How can a small helical protein hold on to a surface made largely of loops? The site on this target, a DUF4258 domain-containing protein from Rhodanobacteraceae, mixed greasy side chains with exposed backbone and charged groups. A binder had to cover the former while leaving the latter with suitable partners. Nothing here was made or assayed, and all structures and binding effects are computed predictions.

The target sequence was: MTNIVSLNTRMGLPRTLTADELVVLVRELMEQGGRMVAREHAYVRMEERDISMRQVRHVLLRGEVTRGPEWSEYQNWAFTMQADSAGQLISVGGAIDVDLMGQTVIVITVY

The starting binder, a three-helix miniprotein of 85 residues, was: QYRNPLFGLIARRISGPVSLEELDEFEAILKQAMALAERIIADPSYSEGDKELAAQNYSDAKKLLKEVRAKRKEVEKEEKKKKKQ

Co-folded model of the target and the binder:
């Protein structure tokens, strides 16, 4: 389940999105008071790997796209981003939902 | 300029090369945004702050929709030039 945005306020998204556009959109969402919400699985993986939420934010703000963006079955953009942080190579698998009243980056997994 | 990052993405896309199919998508998205904003404004369960935000998004979407339609006319002229093959 990767949808976090209410169906009543969710906007449609373009069917195509380039990796460069994804990076810009993620950074805008993170910087403009958008919300980053991690799924339970992501928290479990973070604890297993001793990865902080600060490191996850670093990957989303400074990393590069290593997979996607791909249009998902949840009608949003799924991706993987990766960066080095404190000597670890960290990958963040996530999705982007957009709604009229707010925007969310969903962290699905970390590895 | 635009508070909603998706509106910003659309604005950037239409300032360069763009297909009629993409423009159709952008128009549909902006029309949906305007309709959603109208529903929020009309719904007494939303706060005044939410309604103010929805009104701003309506105005932004309407402005951008005009730009999308203007770009469509430009692209349609270019597509007509390509019909002779």
């Amino acid at each position: 389940m990767t949808n976090i945005v209410s169906l009543n306020t969710r906007m449609g998204l373009p069917r195509t999105l380039t990796a460069d556009e994804l990076v810009v959109l993620v950074r805008e969402l993170m910087e403009q008071g958008g919300r980053m919400v991690a799924r339970e699985h992501a928290y479990v993986r973070m604890e297993e790997r001793d990865i902080s939420m600060r490191q996850v934010r670093h990957v989303l703000l400074r990393g590069e796209v290593t997979r996607g963006p791909e249009w998902s079955e949840y009608q949003n953009w799924a991706f993987t981003m990766q960066a080095d942080s404190a000597g670890q190579l960290i990958s963040v698998g996530g999705a982007i939902d957009v709604d009229l009243m707010g925007q969310t980056v969903i962290v699905i997994t970390v590895y | 300029q635009y508070r909603n990052p998706l509106f910003g993405l659309i604005a950037r896309r239409i300032s360069g090369p763009v297909s009629l199919e993409e423009l159709d998508e952008f128009e549909a998205i902006l029309k949906q945004a305007m309709a959603l904003a109208e529903r929020i404004i009309a719904d007494p369960s939303y706060s005044e702050g939410d309604k103010e935000l929805a009104a701003q998004n309506y105005s932004d979407a309407k402005k951008l929709l005009k730009e999308v339609r203007a770009k469509r006319k430009e692209v349609e002229k270019e597509e007509k030039k390509k019909k002779k093959q």

A script chose the replacements, and each mutant was built on and compared with the incumbent, the best design up to that point.

## Mutant 1: R12I+R13Y

Both arginines sat in the binder's first helix. R12 only grazed target V24, whereas R13 hydrogen-bonded to the backbone of target T16 and formed a salt bridge with target E21. The mutant scored far below the incumbent and had no reliable pose. Tyrosine cannot supply that bridge's positive charge, a plausible cause, though R12I may have contributed.

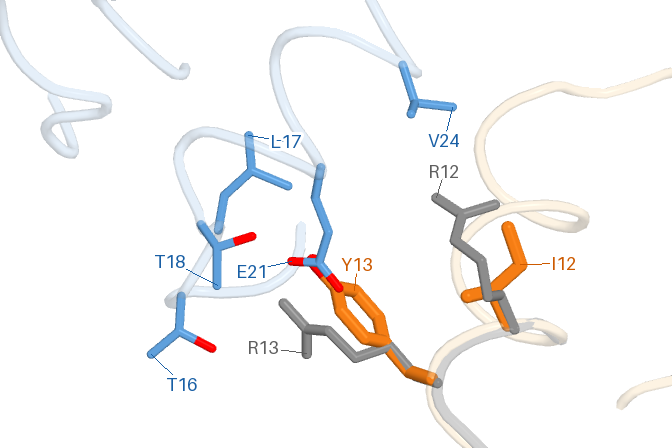
R12I and R13Y overlaid on the earlier pose near target T16, E21 and V24, with old side chains gray, new ones orange and target residues blue. Each close-up shows one of several predicted models, with close polar atoms joined by dashes; the description keeps to bonds found in a majority of the models.

## Mutant 2: P5D+E25V

Binder P5, in helix 1, rested on target E28 and Q103, while E25, in helix 2, paired with target R15. The predicted effect was strongly negative, and the docking became uncertain. Either replacement could be responsible: aspartate put a negative charge near E28, and valine removed a salt bridge.

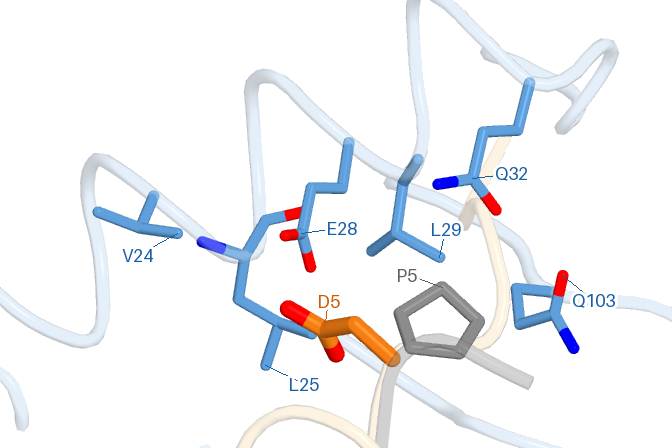
P5D overlaid on the earlier pose near target E28, L29 and Q103.

## Mutant 3: R12I+I29W

Alongside R12, with its marginal contact, this mutant changed helix 2's I29, which lay against the target loop at G12, L13 and P14. It was a much poorer predicted binder, with no dependable placement. Tryptophan may have been too bulky for a spot so close to the target backbone.

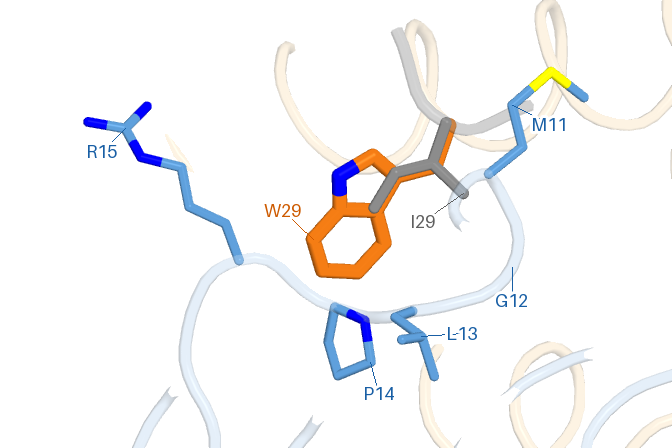
I29W beside target G12, L13 and P14.

## Mutant 4: P5H+L36S

Binder P5 touched target E28 and Q103, and L36, farther along in helix 2, packed against target T9 and L100. The pair was predicted to be very harmful. No convincing complex emerged. Serine probably left a hydrophobic patch uncovered, although histidine might also have crowded position 5.

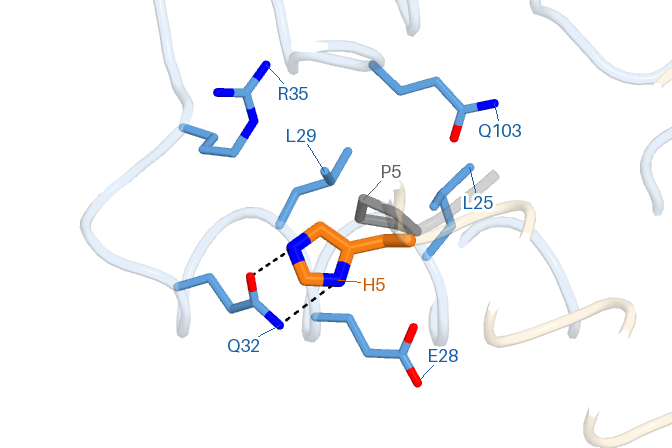
P5H near target E28, Q32 and Q103.

## Mutant 5: F26W+L36M+Y46E

In the binder, F26 of helix 2 leaned on target P14, L36 met target T9 and L100, and the loop residue Y46 brushed target T9. The mutant scored below the incumbent. With the pose uncertain, the larger ring, the more flexible methionine and the added charge all remained suspects.

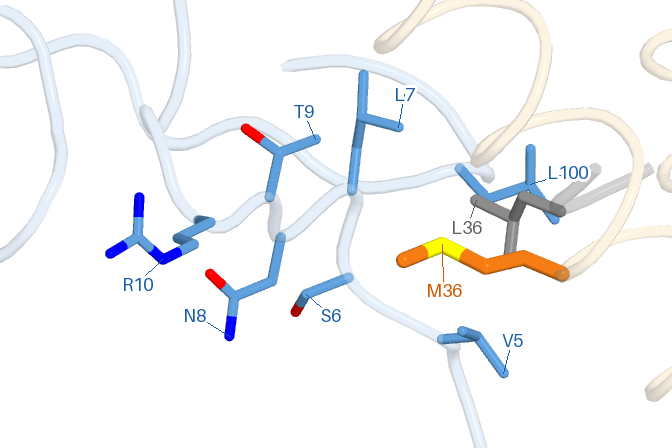
L36M near target T9 and L100.

## Mutant 6: N4T+E25D

N4, in the binder's opening loop, lightly touched target M11, the V98 to L100 stretch and Q103. Binder E25 held the salt bridge to target R15. These replacements were expected to reduce affinity. The new threonine only skimmed Q103 and the aspartate hardly reached R15, though binder A33 gained packing on target M11. Aspartate keeps glutamate's charge but is one carbon shorter, so reach may have mattered.

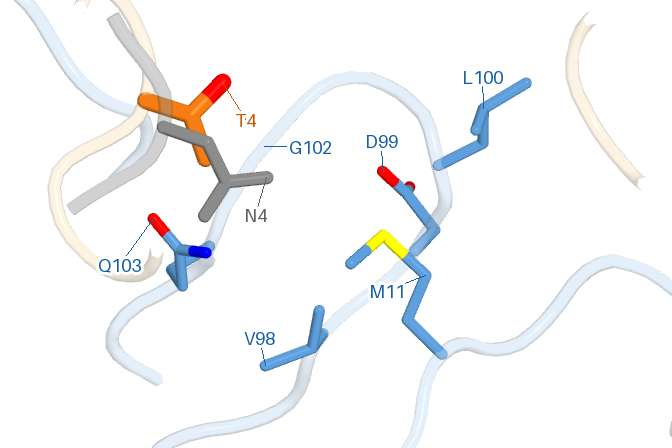
N4T among target M11, D99, L100 and Q103.

## Mutant 7: P5Y+L6P

These neighbors began the binder's first helix, with P5 on target E28 and Q103, and L6 nestled among target M11, L13, P14 and V98. The mutant fell far below the incumbent and could not be docked with confidence. Proline lacks both leucine's reach and a backbone NH, so it probably spoiled a hydrophobic anchor; tyrosine's bulk may have added to the trouble.

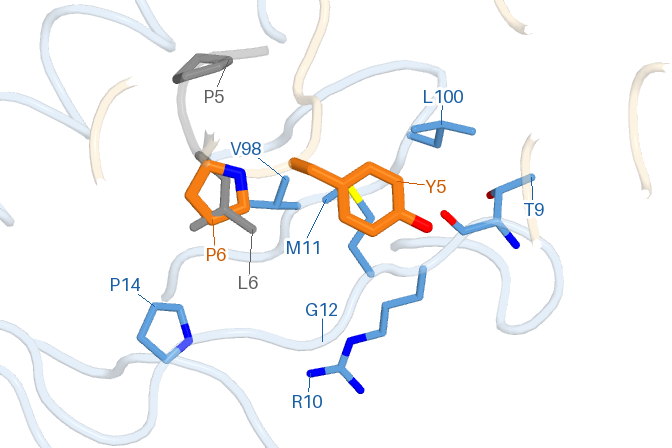
P5Y and L6P overlaid on the earlier pose near target M11, P14 and V98.

## Mutant 8: R12I+E21Q

Binder R12 barely met target V24, and the binder's own E21, in helix 2, had no lasting target contact. The predicted effect was large and negative, with no trustworthy pose. The contacts did not explain it. Every mutant carrying R12I had fared badly, which cast suspicion on that replacement without isolating it.

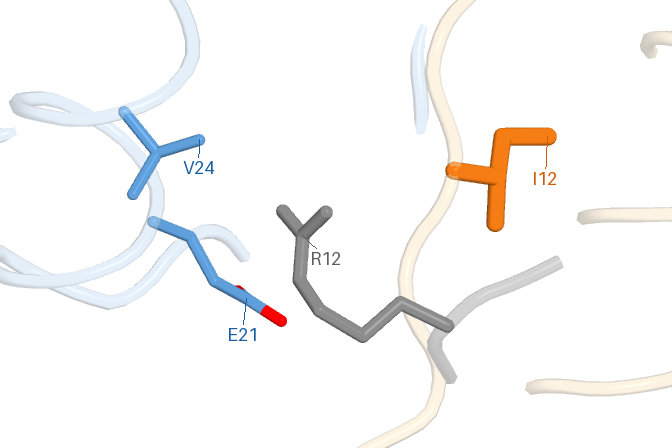
R12I overlaid on the earlier pose near target E21 and V24.

## Mutant 9: E22D+F26H

Both positions lay in the binder's second helix, E22 free of the target and F26 against target P14. This mutant was a better predicted binder and became the incumbent. Neither new residue made a steady contact. Instead, binder L9 gained packing on target L17 and E21, while binder R13 stopped packing on E21 but kept its salt bridge. Perhaps the smaller side chains let helix 1 settle differently.

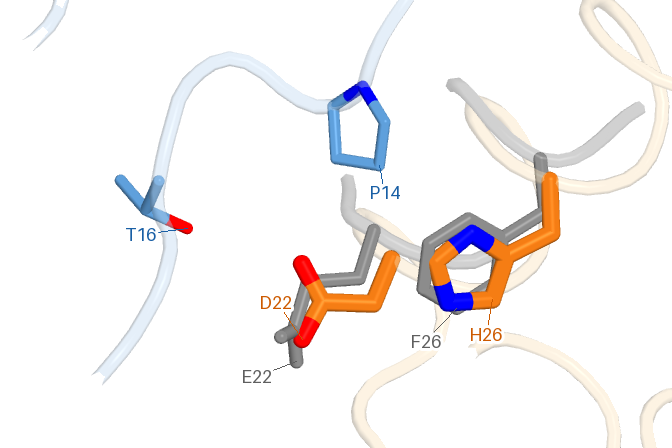
E22D and F26H near target P14 and T16.

## Mutant 10: A33L+L53M+N57D

Binder A33, in helix 2, sat just within reach of target M11 and L100. In helix 3, L53 packed on target M101, and N57 touched target L100 and hydrogen-bonded to its backbone. The combination was predicted to be harmful. The new leucine did pack on M11 and L100, but methionine scarcely met M101, aspartate lost the hydrogen bond, and binder L6 came off M11. Aspartate lacks asparagine's side-chain donor, and the gain at position 33 apparently could not offset these losses.

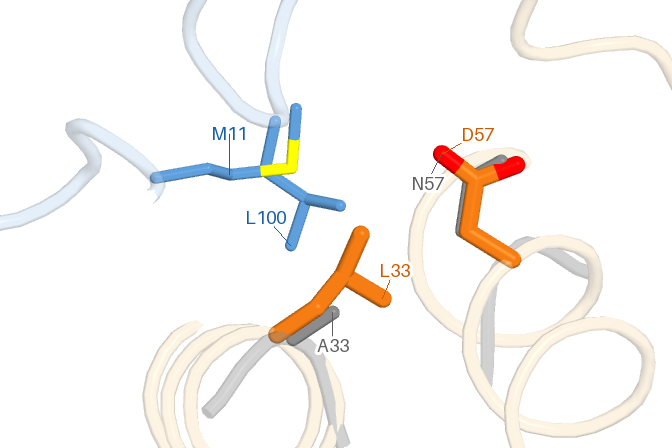
A33L and N57D beside target M11 and L100.

## Mutant 11: L6G+A33I

Binder L6 covered target M11, L13 and P14, while A33 made only glancing contact with target M11 and L100. The replacements were expected to reduce affinity sharply, and the pose became unreliable. Glycine removes the side chain and loosens a helix. As with L6P, loss of the leucine was the likeliest common cause.

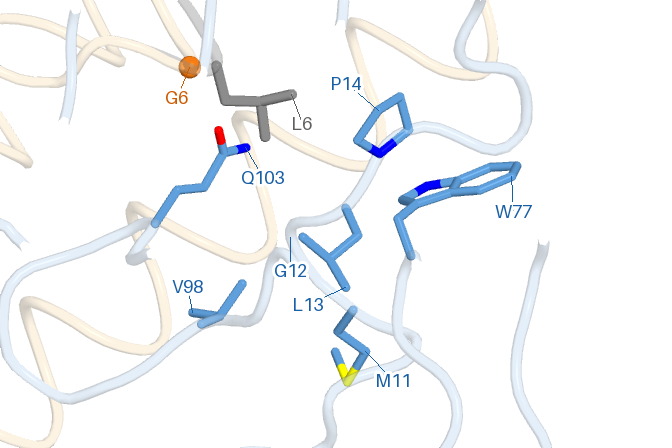
L6G facing target M11, L13 and P14.

## Mutant 12: L9K+R13I

One helical turn apart in the binder, L9 packed on target L17, E21 and L25, and R13 tied target T16's backbone and E21 together. The mutant scored far below the incumbent, with no credible docking. Lysine brought charge to a largely greasy patch and isoleucine removed the polar links, so both were plausible culprits.

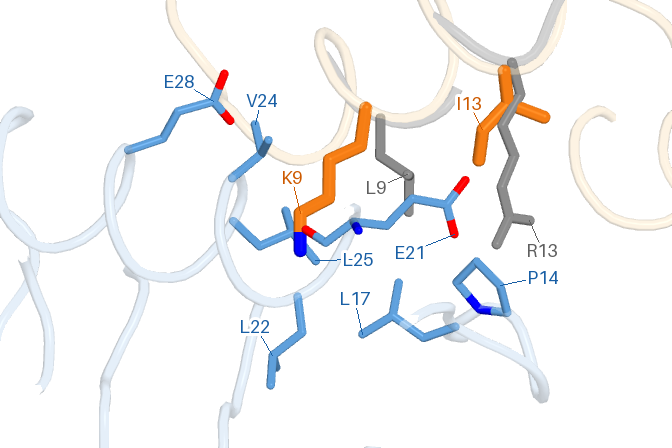
L9K and R13I overlaid on the earlier pose near target L17, E21 and L25.

## Mutant 13: R12L+E25L+L53Q

In this incumbent, binder R12 formed a salt bridge with target E28. Binder E25 touched target P14 and hydrogen-bonded to the backbone of R15, and binder L53 lay on target M101. The predicted effect was heavily negative, leaving the pose unresolved. Two polar contacts had been given leucines and a greasy one a glutamine, which probably mismatched several partners at once.

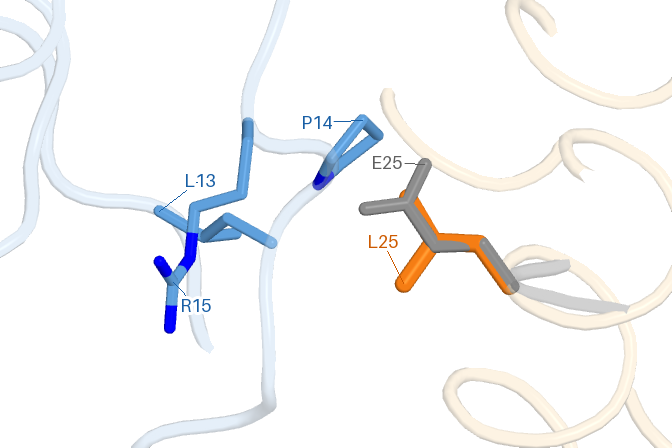
E25L overlaid on the earlier pose near target L13, P14 and R15.

## Mutant 14: R3I+D43E+R72K

R3, in the binder's opening loop, grazed target Q32; the loop residue D43 and helix 3's R72 had no steady target contact. The mutant scored above the incumbent and replaced it. Isoleucine still only grazed Q32, the other two stayed clear, and binder A33 gained packing on target M11. That small adjustment offered no clear explanation, and no single replacement could take the credit.

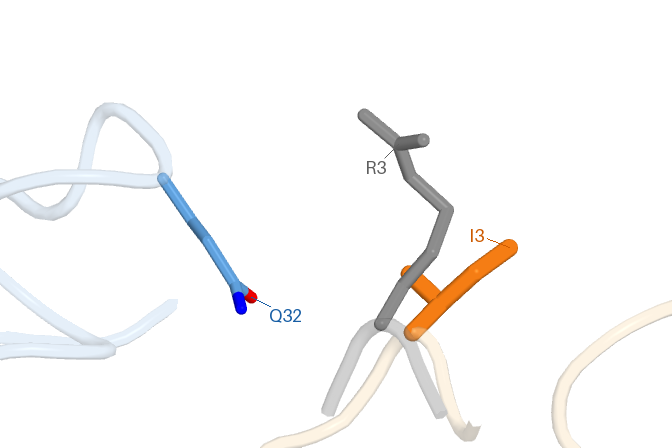
R3I beside target Q32.

## Mutant 15: P5A+K81A

Binder P5 now packed on target E28, L29 and Q103, while K81, late in helix 3, had no steady contact. The pair was expected to enhance affinity and was carried forward. Alanine 5 kept only L29, but binder N4 traded its hydrogen bond to target D99's backbone for bonds to target G102's backbone and T104, and the backbone of binder L6 also bonded to T104. Binder L36 and L53 lost their packing on target T9 and M101, respectively. Since aspartate, histidine and tyrosine at position 5 had all appeared in poorer mutants, alanine's smallness may have allowed a closer approach to the target strand.

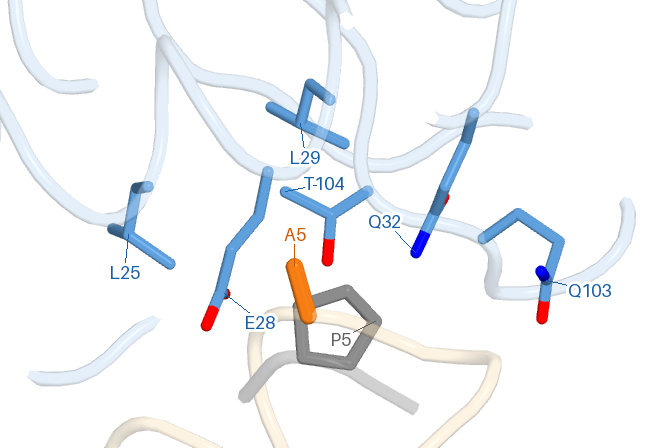
P5A near target L29, Q103 and T104.

## Mutant 16: K31E+E67K

Neither binder K31, in helix 2, nor E67, in helix 3, held a steady target contact. Reversing their charges was predicted to be very harmful. Binder N4 lost its bonds to target G102 and T104, and binder A5 left target L29. Binder L36 regained target T9, and binder R39 and Y46 met target L7. The effect seemed indirect, perhaps arising from altered charge interactions within the binder.

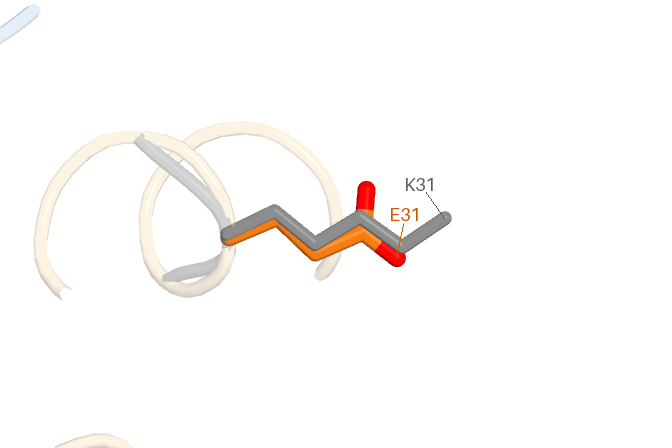
K31E, with the old binder overlaid on the new pose and no target residue close enough to draw.

## Mutant 17: E67K+E79N

Both glutamates belonged to the binder's third helix and had no lasting contact with the target. The result was a far poorer predicted binder. The new residues stayed off the target too, yet the pose shifted, and binder N4 and L6 lost their bonds to the target's G102 to T104 strand. E67K, shared with the previous mutant, was the natural suspect, though the contacts did not reveal why.

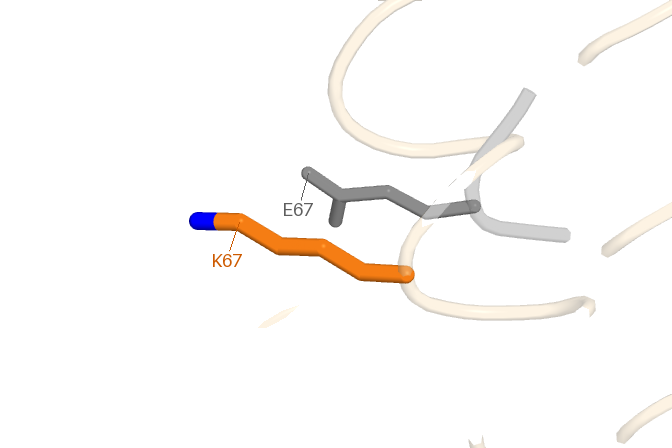
E67K, with no target residue near enough to be shown.

## Mutant 18: R13N+Q32T

Binder R13 hydrogen-bonded to target T16, including its backbone, and paired with target E21. Binder Q32, in helix 2, bonded to target G12's backbone. The mutant scored far below the incumbent and had no reliable pose. Both new side chains were polar but shorter, so they probably fell short of their partners, and asparagine also lacked the charge.

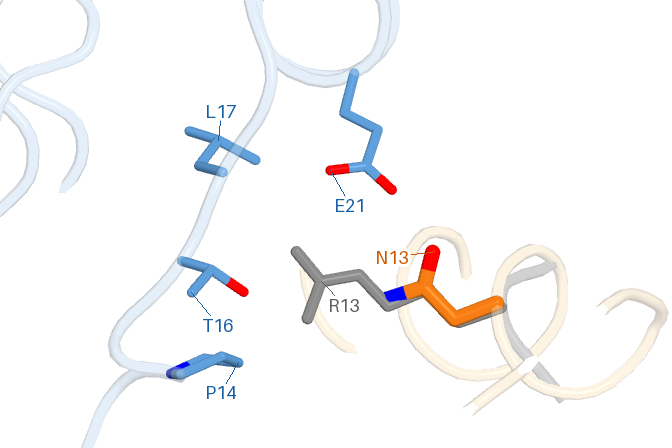
R13N overlaid on the earlier pose near target T16 and E21.

## What the target wants

The best design overall was mutant 15, carrying R3I+P5A+E22D+F26H+D43E+R72K+K81A. It was a far better predicted binder than the start, with a confidently modelled interface.

Its sequence was: QYINALFGLIARRISGPVSLEDLDEHEAILKQAMALAERIIAEPSYSEGDKELAAQNYSDAKKLLKEVRAKKKEVEKEEKAKKKQ

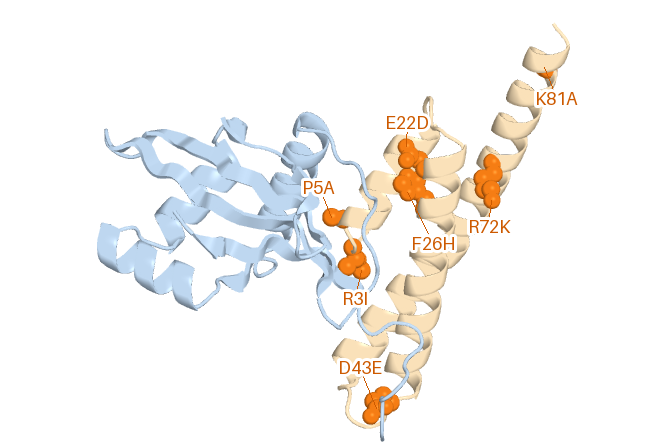
The final complex, with the target pale blue, the binder pale orange and the side chains changed from the start as orange spheres.

The predictions favored a hydrophobic center. Binder L6, F7, I29 and A33 covered the target's M11 to P14 loop, joined in the final model by H26 on P14. Binder L9 lay on target L17, E21 and L25, and binder I40, Y46 and D50 met target M101.

Around that center, they favored polar side chains with enough reach: binder R13 for target T16 and E21, R12 for target E28, E25 for target R15, and Q32 for target G12. At the target's strand, they favored a small residue at binder position 5, with N4 and the L6 backbone bonding to T104 and N57 to Q103.

Because replacements always came in groups, the warnings remained inferences. The predictions argued against removing either helix 1 arginine, shortening the polar contacts, putting proline or glycine at position 6 or charge at 9, adding bulk at 5 or 29, and reversing the charge at 67, even though that position made no steady contact with the target.